# Sequence Variation at a Nanobody Interface with NADH Dehydrogenase Assembly Factor 3

The target is a bacterial NADH dehydrogenase [ubiquinone] 1 alpha subcomplex assembly factor 3, and the binder is a nanobody.

Target sequence: MKLHRQVGNLRHNLQSYDELGFVIDGQHYHGGVLLAQDLLLHPWGPTHAGLLDREDFQPLLAAIPEVVLLGTGRRQHLDVTLLRTLRDSGLTVEAMDSAAACRTYGILLAEDRQVAAALLPISA

Starting nanobody sequence: QVQLQESGGGLVQAGGSLRLSCAASGSISSSYTITWYRQAPGKQREWVATMFSNGNLVYASSVEGRFTLSRDNAKNTVYLQMNSLKPEDTAVYYCNLFQLRVQYWGQGTQVTVSS

The two are predicted to dock like this:
């Protein structure tokens, strides 16, 4: 029996980013996106990281990823209370600026990791 | 190519029920995700619920317990049963099918909940 690579066809390829959005699987998305296995949500998220809340992450609760990379825009924004709330829901979330999140997502995806990316645009 | 057609919207009094359908036709993969969004006038489109390819379901907190996803694989149709409807559920509801890295959208169906 040959083993089939199912992950590659169900995984989103994040190709590039700019000030306003992302190129994913050959398509431009203006504004925030949520990426996971089998899932791409757009529009996603508020206008800036200070408005993020637990509800923004609800879609991930049906299939908990190994880690969620949270891109908070141009600068890292750490909301300890939010991160604790998400951890209590079973989500391990690592917040960083959106450029760093995009780079880290590409690395972890290439390593076949079960990664999700919750990304606000750099302009956020 | 995939085409989606939403149906089942209409006018209903608060507390009432509607069942929305999302019928898919064309080249449907064995592995796809269906997502319902809604958009009220003057607001950004918001996520409502998702049925993953493995059958797992997730709902927005504002609709959890009131809305239920199901599907009929023989008809390539996904249903959104909406119970205990509230005026804030008034919106155009859109079905999105994601397969093979491509998203497909229906044209939407209007749901109006009167108080």
């Amino acid at each position: 029996m040959k083993l089939h690579r199912q992950v590659g066809n169900l995984r989103h390829n994040l190709q590039s980013y700019d000030e306003l959005g992302f190129v994913i699987d050959g398509q431009h998305y203006h504004g925030g996106v949520l990426l996971a296995q089998d899932l791409l949500l757009h529009p996603w998220g508020p206008t800036h990281a200070g408005l993020l809340d637990r509800e923004d992450f609800q879609p991930l609760l049906a299939a908990i990823p190994e880690v969620v990379l949270l891109g908070t825009g141009r600068r890292q924004h750490l909301d300890v209370t939010l991160l604790r709330t998400l951890r209590d829901s079973g989500l391990t979330v690592e917040a960083m600026d959106s450029a760093a999140a995009c780079r880290t997502y590409g690395i972890l995806l290439a390593e076949d990791r079960q990664v999700a990316a919750a990304l606000l645009p750099i302009s956020a | 190519q995939v085409q989606l057609q939403e149906s089942g919207g209409g006018l209903v009094q608060a507390g009432g029920s509607l069942r929305l359908s999302c019928a898919a036709s064309g080249s449907i993969s064995s592995s796809y995700t269906i997502t319902w969004y809604r958009q009220a006038p003057g607001k950004q489109r918001e996520w409502v619920a998702t049925m993953f390819s493995n059958g797992n379901l997730v709902y927005a907190s504002s609709v959890e317990g009131r809305f239920t996803l199901s599907r009929d694989n023989a008809k390539n149709t996904v249903y959104l049963q909406m119970n205990s409807l509230k005026p804030e559920d008034t919106a155009v509801y859109y079905c999105n099918l994601f397969q093979l890295r491509v998203q497909y959208w229906g044209q939407g169906t209007q749901v109006t909940v009167s108080s």

Both chains are numbered sequentially as shown, not by an antibody numbering scheme. All structures and binding outcomes below are computed predictions, not measurements.

## 1. T50R and F98L

The first variant combines the mutations T50R, in CDR2, and F98L, in CDR3. Together they are likely a severe setback. In the parent sequence, binder T50 only grazes target L39, while binder F98 packs against target H12 and D38. With both replacements, the model no longer places the nanobody reliably. Arginine brings a positive charge close to a nonpolar leucine, which may contribute, but the pair does not show which mutation is responsible. The parent sequence is retained.

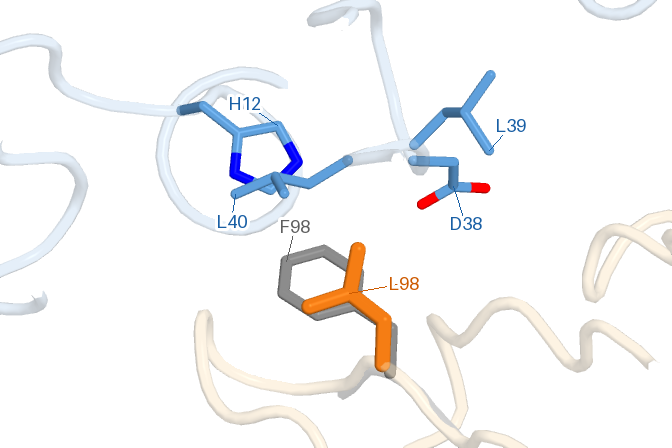
Close-up of F98L laid onto the parent's pose, with the old side chain in gray, the new one in orange and target residues H12, D38, L39 and L40 in blue. These views use one predicted model apiece and draw its polar contacts as dashes; only those that persist from model to model count as bonds in the text.

## 2. S31F and V58L

This variant joins S31F in CDR1 to V58L in CDR2. Following S31F and V58L, the modelled binder–target complex shows strongly impaired binding. Binder S31 makes only slight contact with target L10 and D38, whereas binder V58 packs on Q58, P59 and A62 of a target helix. Neither new side chain has a dependable position in the model. Both are larger than the residues they replace, so crowding is a possible cause, though the two effects cannot be separated. The parent sequence stays unchanged.

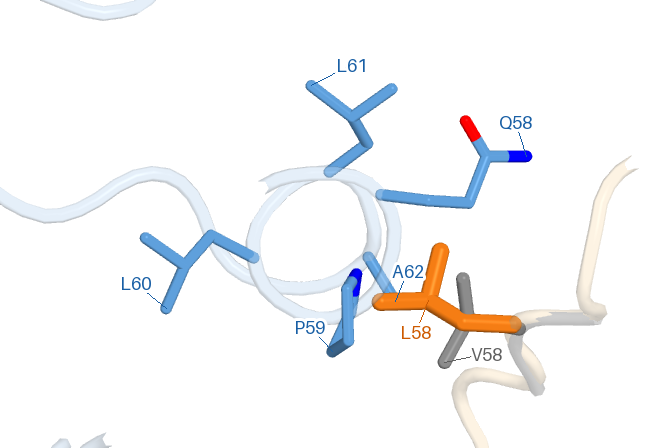
Close-up of V58L laid onto the parent's pose, with target residues Q58, P59, L60, L61 and A62.

## 3. Q103L

Here a single CDR3 mutation, Q103L, is made. Computationally, the binder carrying Q103L binds far less favorably than the parent sequence. Binder Q103 starts with a hydrogen bond to target Y29, on a strand. Leucine is similar in size but its side chain cannot hydrogen-bond, and the predicted placement of the nanobody becomes unreliable. Loss of that polar interaction is a plausible reason. The mutation is not carried forward.

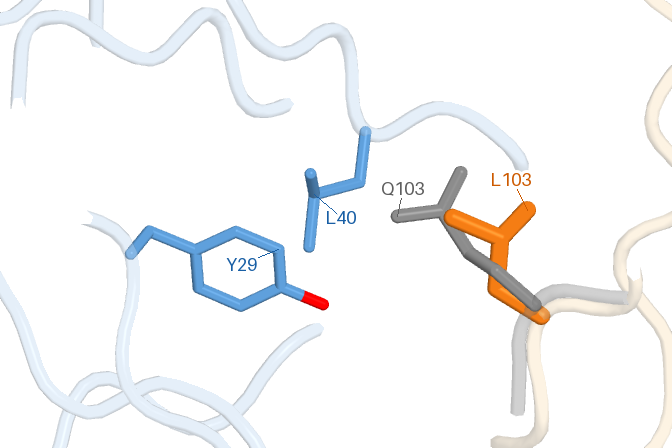
Close-up of Q103L laid onto the parent's pose, with target residues Y29 and L40.

## 4. T33R and S53K

The next variant carries T33R in CDR1 and S53K in CDR2. The pair is expected to weaken binding greatly. Both original residues address the same target loop residue: binder T33 hydrogen-bonds to the backbone of D38, and binder S53 hydrogen-bonds to D38 itself. The replacements are positively charged and might seem suited to an acidic partner, yet the model finds no trustworthy arrangement for them. Their much greater length may be hard to accommodate here, but the individual contributions remain unknown. The parent sequence is kept.

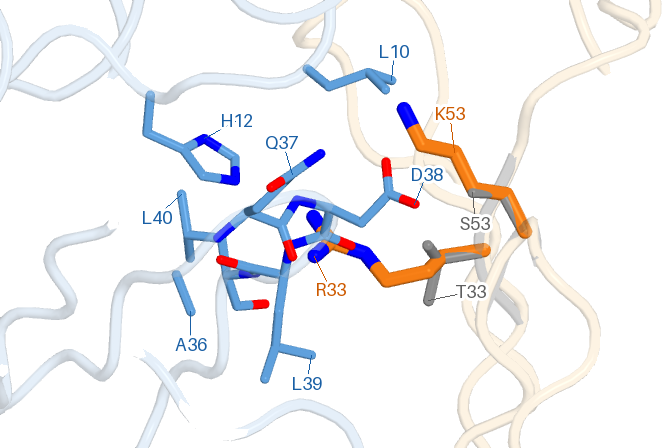
Close-up of T33R and S53K laid onto the parent's pose, with target residues L10, H12, A36, Q37, D38, L39 and L40.

## 5. V58S

This variant returns to CDR2 position 58 with the single mutation V58S. It is likely a severe setback. The parent valine rests against target Q58, P59 and A62, providing a compact nonpolar side chain on the helix. Serine is smaller and more polar, and the modelled complex loses its dependable geometry. Reduced nonpolar packing would be consistent with this result. V58 therefore remains in the parent sequence.

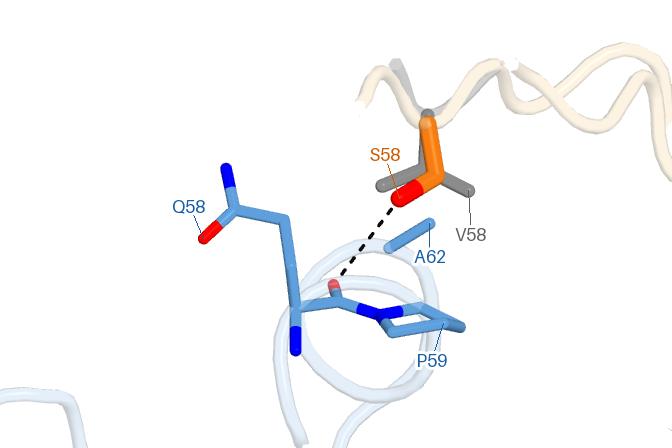
Close-up of V58S, with target residues Q58, P59 and A62.

## 6. L57K and R101G

Two mutations are combined: L57K in CDR2 and R101G in CDR3. Following L57K and R101G, the binder–target complex shows improved predicted binding. Binder residue 57 has only marginal contact with target A62 before and after the change. At position 101, the parent arginine forms a salt bridge with target D25 and a hydrogen bond to the backbone of R11; glycine keeps only a slight contact with D25. Elsewhere, binder S53 loses its hydrogen bond to target D38, while binder Q103 gains one to the backbone of L40. That gain may help offset the losses, but the contacts do not fully explain the improvement or assign it to either mutation. Both are carried into the new parent sequence.

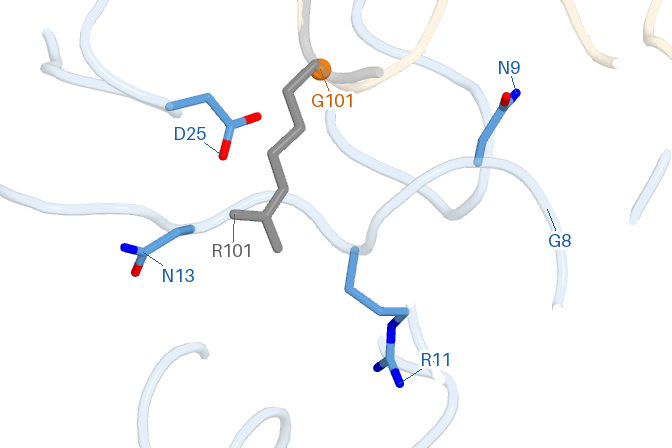
Close-up of R101G, with target residues G8, N9, R11, N13 and D25.

## 7. Q103R

CDR3 position 103 is changed again, this time by Q103R. Computationally, the binder carrying Q103R binds far less favorably than the parent sequence. Binder Q103 now packs on target L40 and hydrogen-bonds to its backbone. Arginine can also hydrogen-bond, but its side chain is longer and positively charged, and the model does not settle on a reliable pose. The added charge beside a nonpolar strand residue may be unfavorable. Q103 is retained.

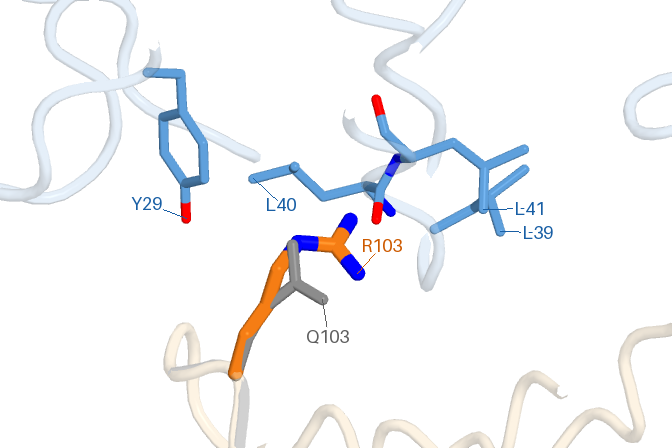
Close-up of Q103R laid onto the parent's pose, with target residues Y29, L39, L40 and L41.

## 8. S53P

This variant carries S53P in CDR2. The mutation is expected to improve binding. In the current parent sequence, binder S53 has only a faint contact with target D38, its earlier hydrogen bond having been lost. Proline packs more fully against the same aspartate. Its larger, nonpolar side chain plausibly offers more contact surface than serine where no hydrogen bond remains to be sacrificed. S53P joins the parent sequence.

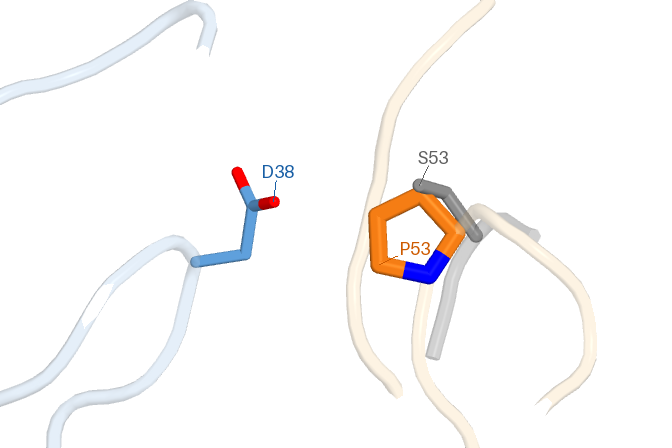
Close-up of S53P, with target residue D38.

## 9. G101L

The glycine at CDR3 position 101 is replaced by leucine. G101L is likely a severe setback, even though it increases local contact. Binder G101 only skims target L10 and D25; L101 packs on L10, R11 and D25. The added contacts thus do not explain the outcome. One possibility is that any sizeable side chain is poorly accommodated at this point in the loop. G101 stays in the parent sequence.

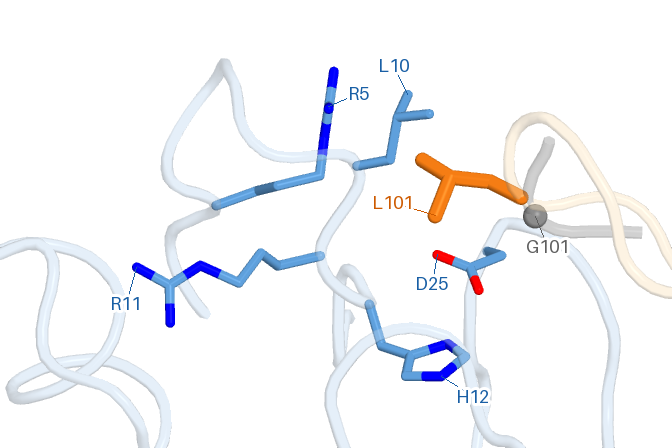
Close-up of G101L, with target residues R5, L10, R11, H12 and D25.

## 10. F52W

This variant exchanges one aromatic residue for another in CDR2, through F52W. Following F52W, the modelled complex shows strongly impaired binding. Binder F52 packs on target L39 and A62. Tryptophan reaches D38, L39, L60 and A63, and hydrogen-bonds to the backbone of P59; binder N56 also gains packing on A62. The longer contact list does not account for the loss. Tryptophan's greater bulk may carry a cost that the contacts do not reveal. The parent sequence keeps F52.

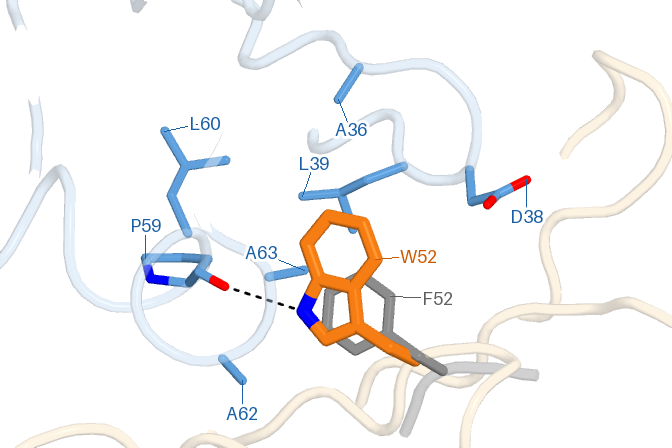
Close-up of F52W, with target residues A36, D38, L39, P59, L60, A62 and A63.

## 11. T50W and Q103W

Two tryptophans are introduced together, T50W in CDR2 and Q103W in CDR3. Computationally, the binder carrying both binds far less favorably than the parent sequence. Binder T50 lightly touches target L39 and L41, and binder Q103 hydrogen-bonds to the backbone of L40, so both lie near the same strand. After the changes, neither tryptophan can be placed with assurance. Excess bulk is a reasonable suspicion, but the paired design does not isolate a culprit. Neither mutation is adopted.

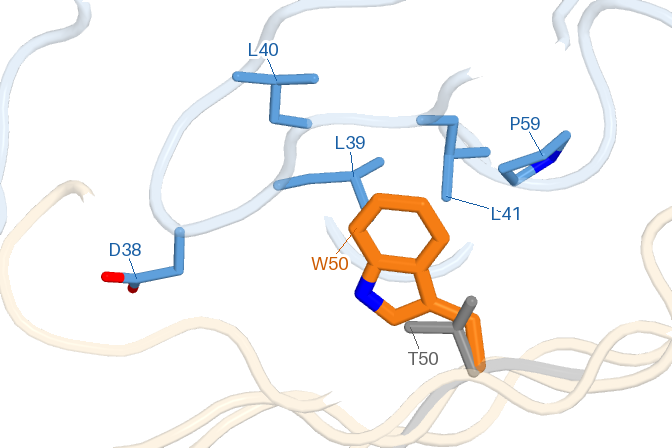
Close-up of T50W laid onto the parent's pose, with target residues D38, L39, L40, L41 and P59.

## 12. F98K

At CDR3 position 98, phenylalanine is replaced by lysine. F98K is expected to weaken binding greatly. Binder F98 packs on target H12, D38, L39 and L40. Lysine could in principle attract D38, but it also places a positive charge beside two leucines, and the predicted pose loses its reliability. The nonpolar part of this surface probably suits a charged side chain poorly. The parent sequence remains as it was.

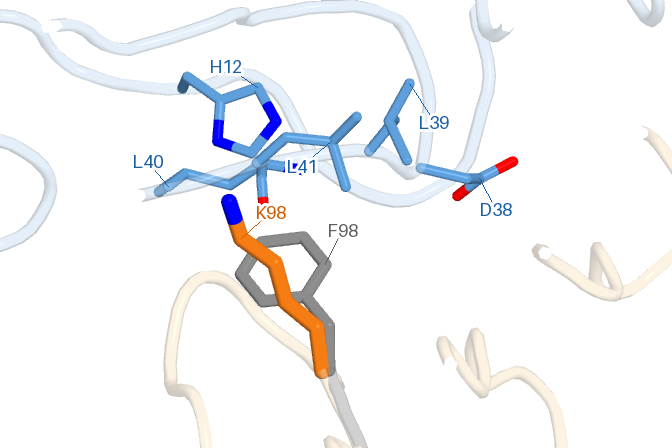
Close-up of F98K laid onto the parent's pose, with target residues H12, D38, L39, L40 and L41.

## 13. F98Y

A more conservative mutation, F98Y, follows at the same position. It is likely a wash. Tyrosine preserves the parent's packing on target H12, D38, L39 and L40 and adds a hydrogen bond to H12. The benefit of that bond may be offset by the cost of placing a polar hydroxyl group in the interface. Without a predicted gain, F98Y is not carried forward.

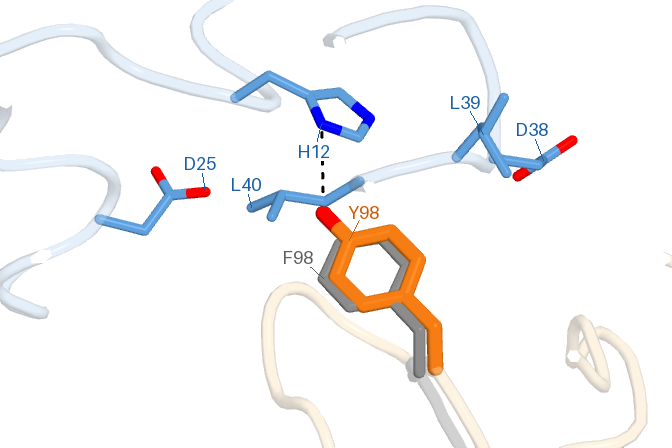
Close-up of F98Y, with target residues H12, D25, D38, L39 and L40.

## 14. G101R

This variant restores the starting arginine at CDR3 position 101, but in the current parent sequence. Following G101R, the binder–target complex shows strongly impaired predicted binding. The nanobody shifts on the target, R101 holds no steady contact there, and binder F98 loses its packing on H12. The arginine's former salt bridge to target D25 does not return. Its size may be incompatible with the present arrangement of the loop. G101 is retained.

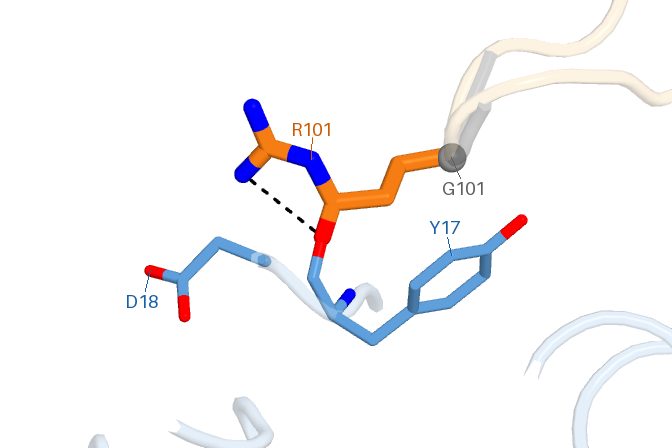
Close-up of G101R with the parent binder laid onto the variant's pose, showing target residues Y17 and D18.

## 15. G101S

A much smaller replacement, G101S, is examined next. Computationally, the binder carrying G101S binds less favorably than the parent sequence. Serine packs on target D25, where glycine makes only slight contact with L10 and D25. As the local contact increases, it cannot explain the loss; even a small side chain may disturb a loop that favors glycine. The parent sequence again keeps G101.

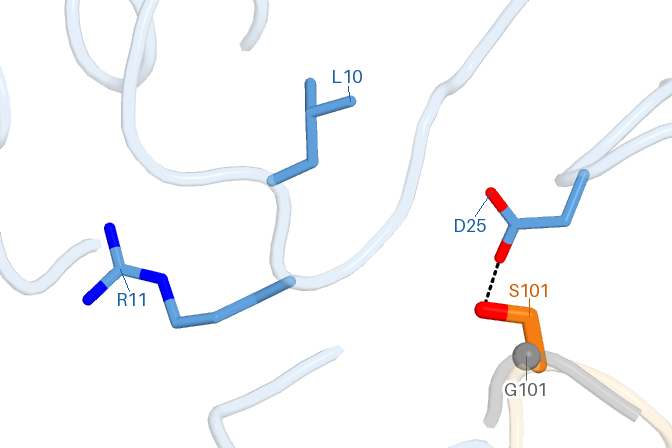
Close-up of G101S, with target residues L10, R11 and D25.

## 16. F98L

The mutation F98L, previously paired with T50R, is now made alone in the current parent sequence. It is expected to improve binding. Leucine retains packing on target H12, L39 and L40, gains L10 and gives up D38. Nearby, binder F52 gains packing on D38 and binder P53 on G8, while binder Q103 loses its hydrogen bond to the backbone of L40. A compact nonpolar side chain plausibly matches the leucine-rich surface well. F98L enters the parent sequence.

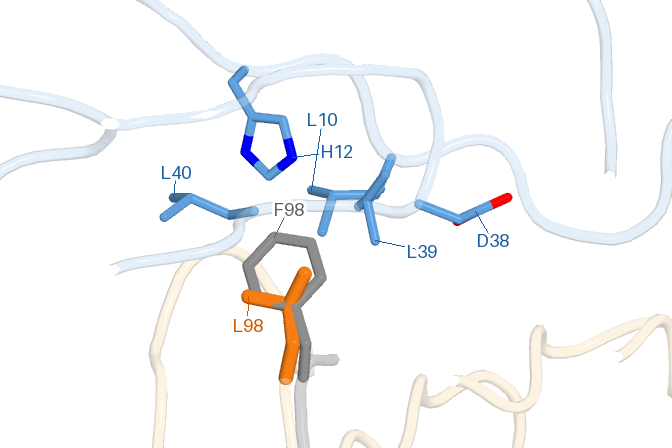
Close-up of F98L, with target residues L10, H12, D38, L39 and L40.

## 17. T33M

CDR1 position 33 is revisited with the single mutation T33M. It is likely a severe setback. Binder T33 supplies a hydrogen bond to the backbone of target D38. Methionine lacks threonine's hydroxyl group and is longer, and the model no longer gives the complex a well-defined position. Loss of the polar contact is a plausible explanation. T33 is kept.

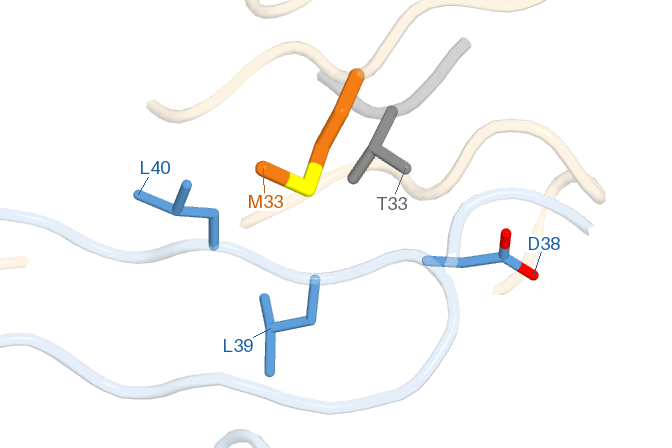
Close-up of T33M, with target residues D38, L39 and L40.

## 18. F52D and N54T

This variant combines two CDR2 mutations, F52D and N54T. Following F52D and N54T, the binder–target complex shows strongly impaired predicted binding. Binder F52 packs on target D38, L39 and A62, and binder N54 packs on V7. Neither replacement settles into a credible position. Aspartate puts a negative charge near both nonpolar residues and the acidic D38, a likely mismatch, although any contribution from N54T remains unresolved. The parent sequence is unchanged.

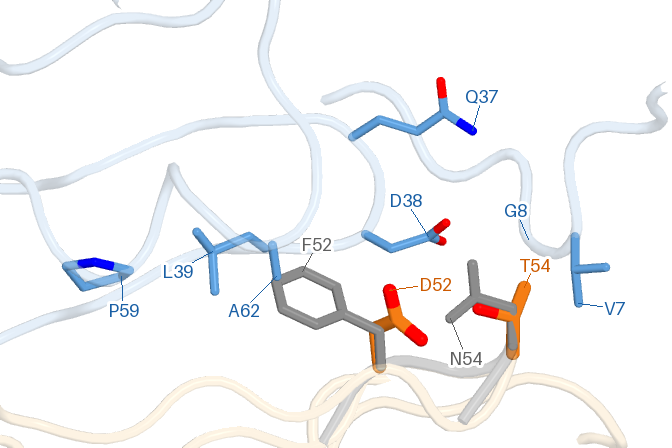
Close-up of F52D and N54T laid onto the parent's pose, with target residues V7, G8, Q37, D38, L39, P59 and A62.

## The resulting design

The best design overall is the variant formed in Section 16, which carries L57K, R101G, S53P and F98L. Its predicted binding is far better than that of the starting nanobody.

Final nanobody sequence: QVQLQESGGGLVQAGGSLRLSCAASGSISSSYTITWYRQAPGKQREWVATMFPNGNKVYASSVEGRFTLSRDNAKNTVYLQMNSLKPEDTAVYYCNLLQLGVQYWGQGTQVTVSS

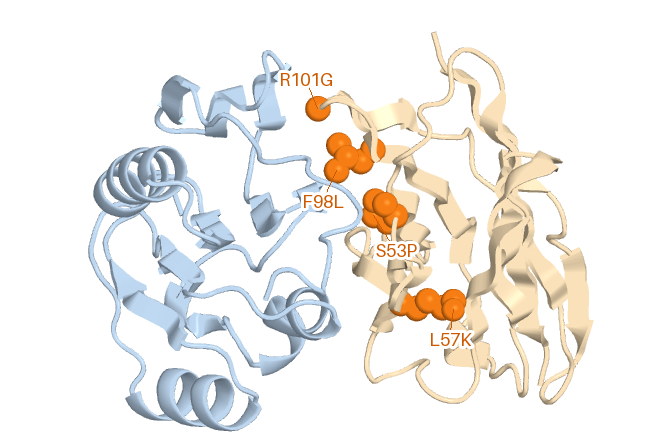
The whole final complex, with the target in pale blue, the binder in pale orange and the side chains that differ from the start as orange spheres.

## What this target wants from a binder

The predictions favor a nonpolar core flanked by selective hydrogen bonds. Binder F52 and L98 meet the target's L39 region, while W47 and V58 cover Q58 and P59 on the helix. At position 98, leucine is favored over phenylalanine in the later background, tyrosine performs about as well as phenylalanine, and lysine is disfavored. At position 52, phenylalanine is preferred to tryptophan; aspartate also fares badly, though only alongside N54T. Valine at position 58 is preferred to serine, and probably to leucine, which was tried only with S31F.

Around target D38, a small hydrogen-bonding residue is favored at binder position 33, and proline at position 53. Glycine suits position 101: leucine, arginine and serine all weaken predicted binding once it is in place, even where they add contacts. Glutamine remains the best choice tried at position 103, although its hydrogen bond is absent from the final model, so that bond alone cannot explain the preference.

Binder N56, Y59 and S61 add hydrogen bonds along the helix, but no variant tests them. The predictions advise against charge beside the target's leucines and against assuming that more contacts mean better binding. The separate effects of L57K, R101G and the changes at position 50 remain open.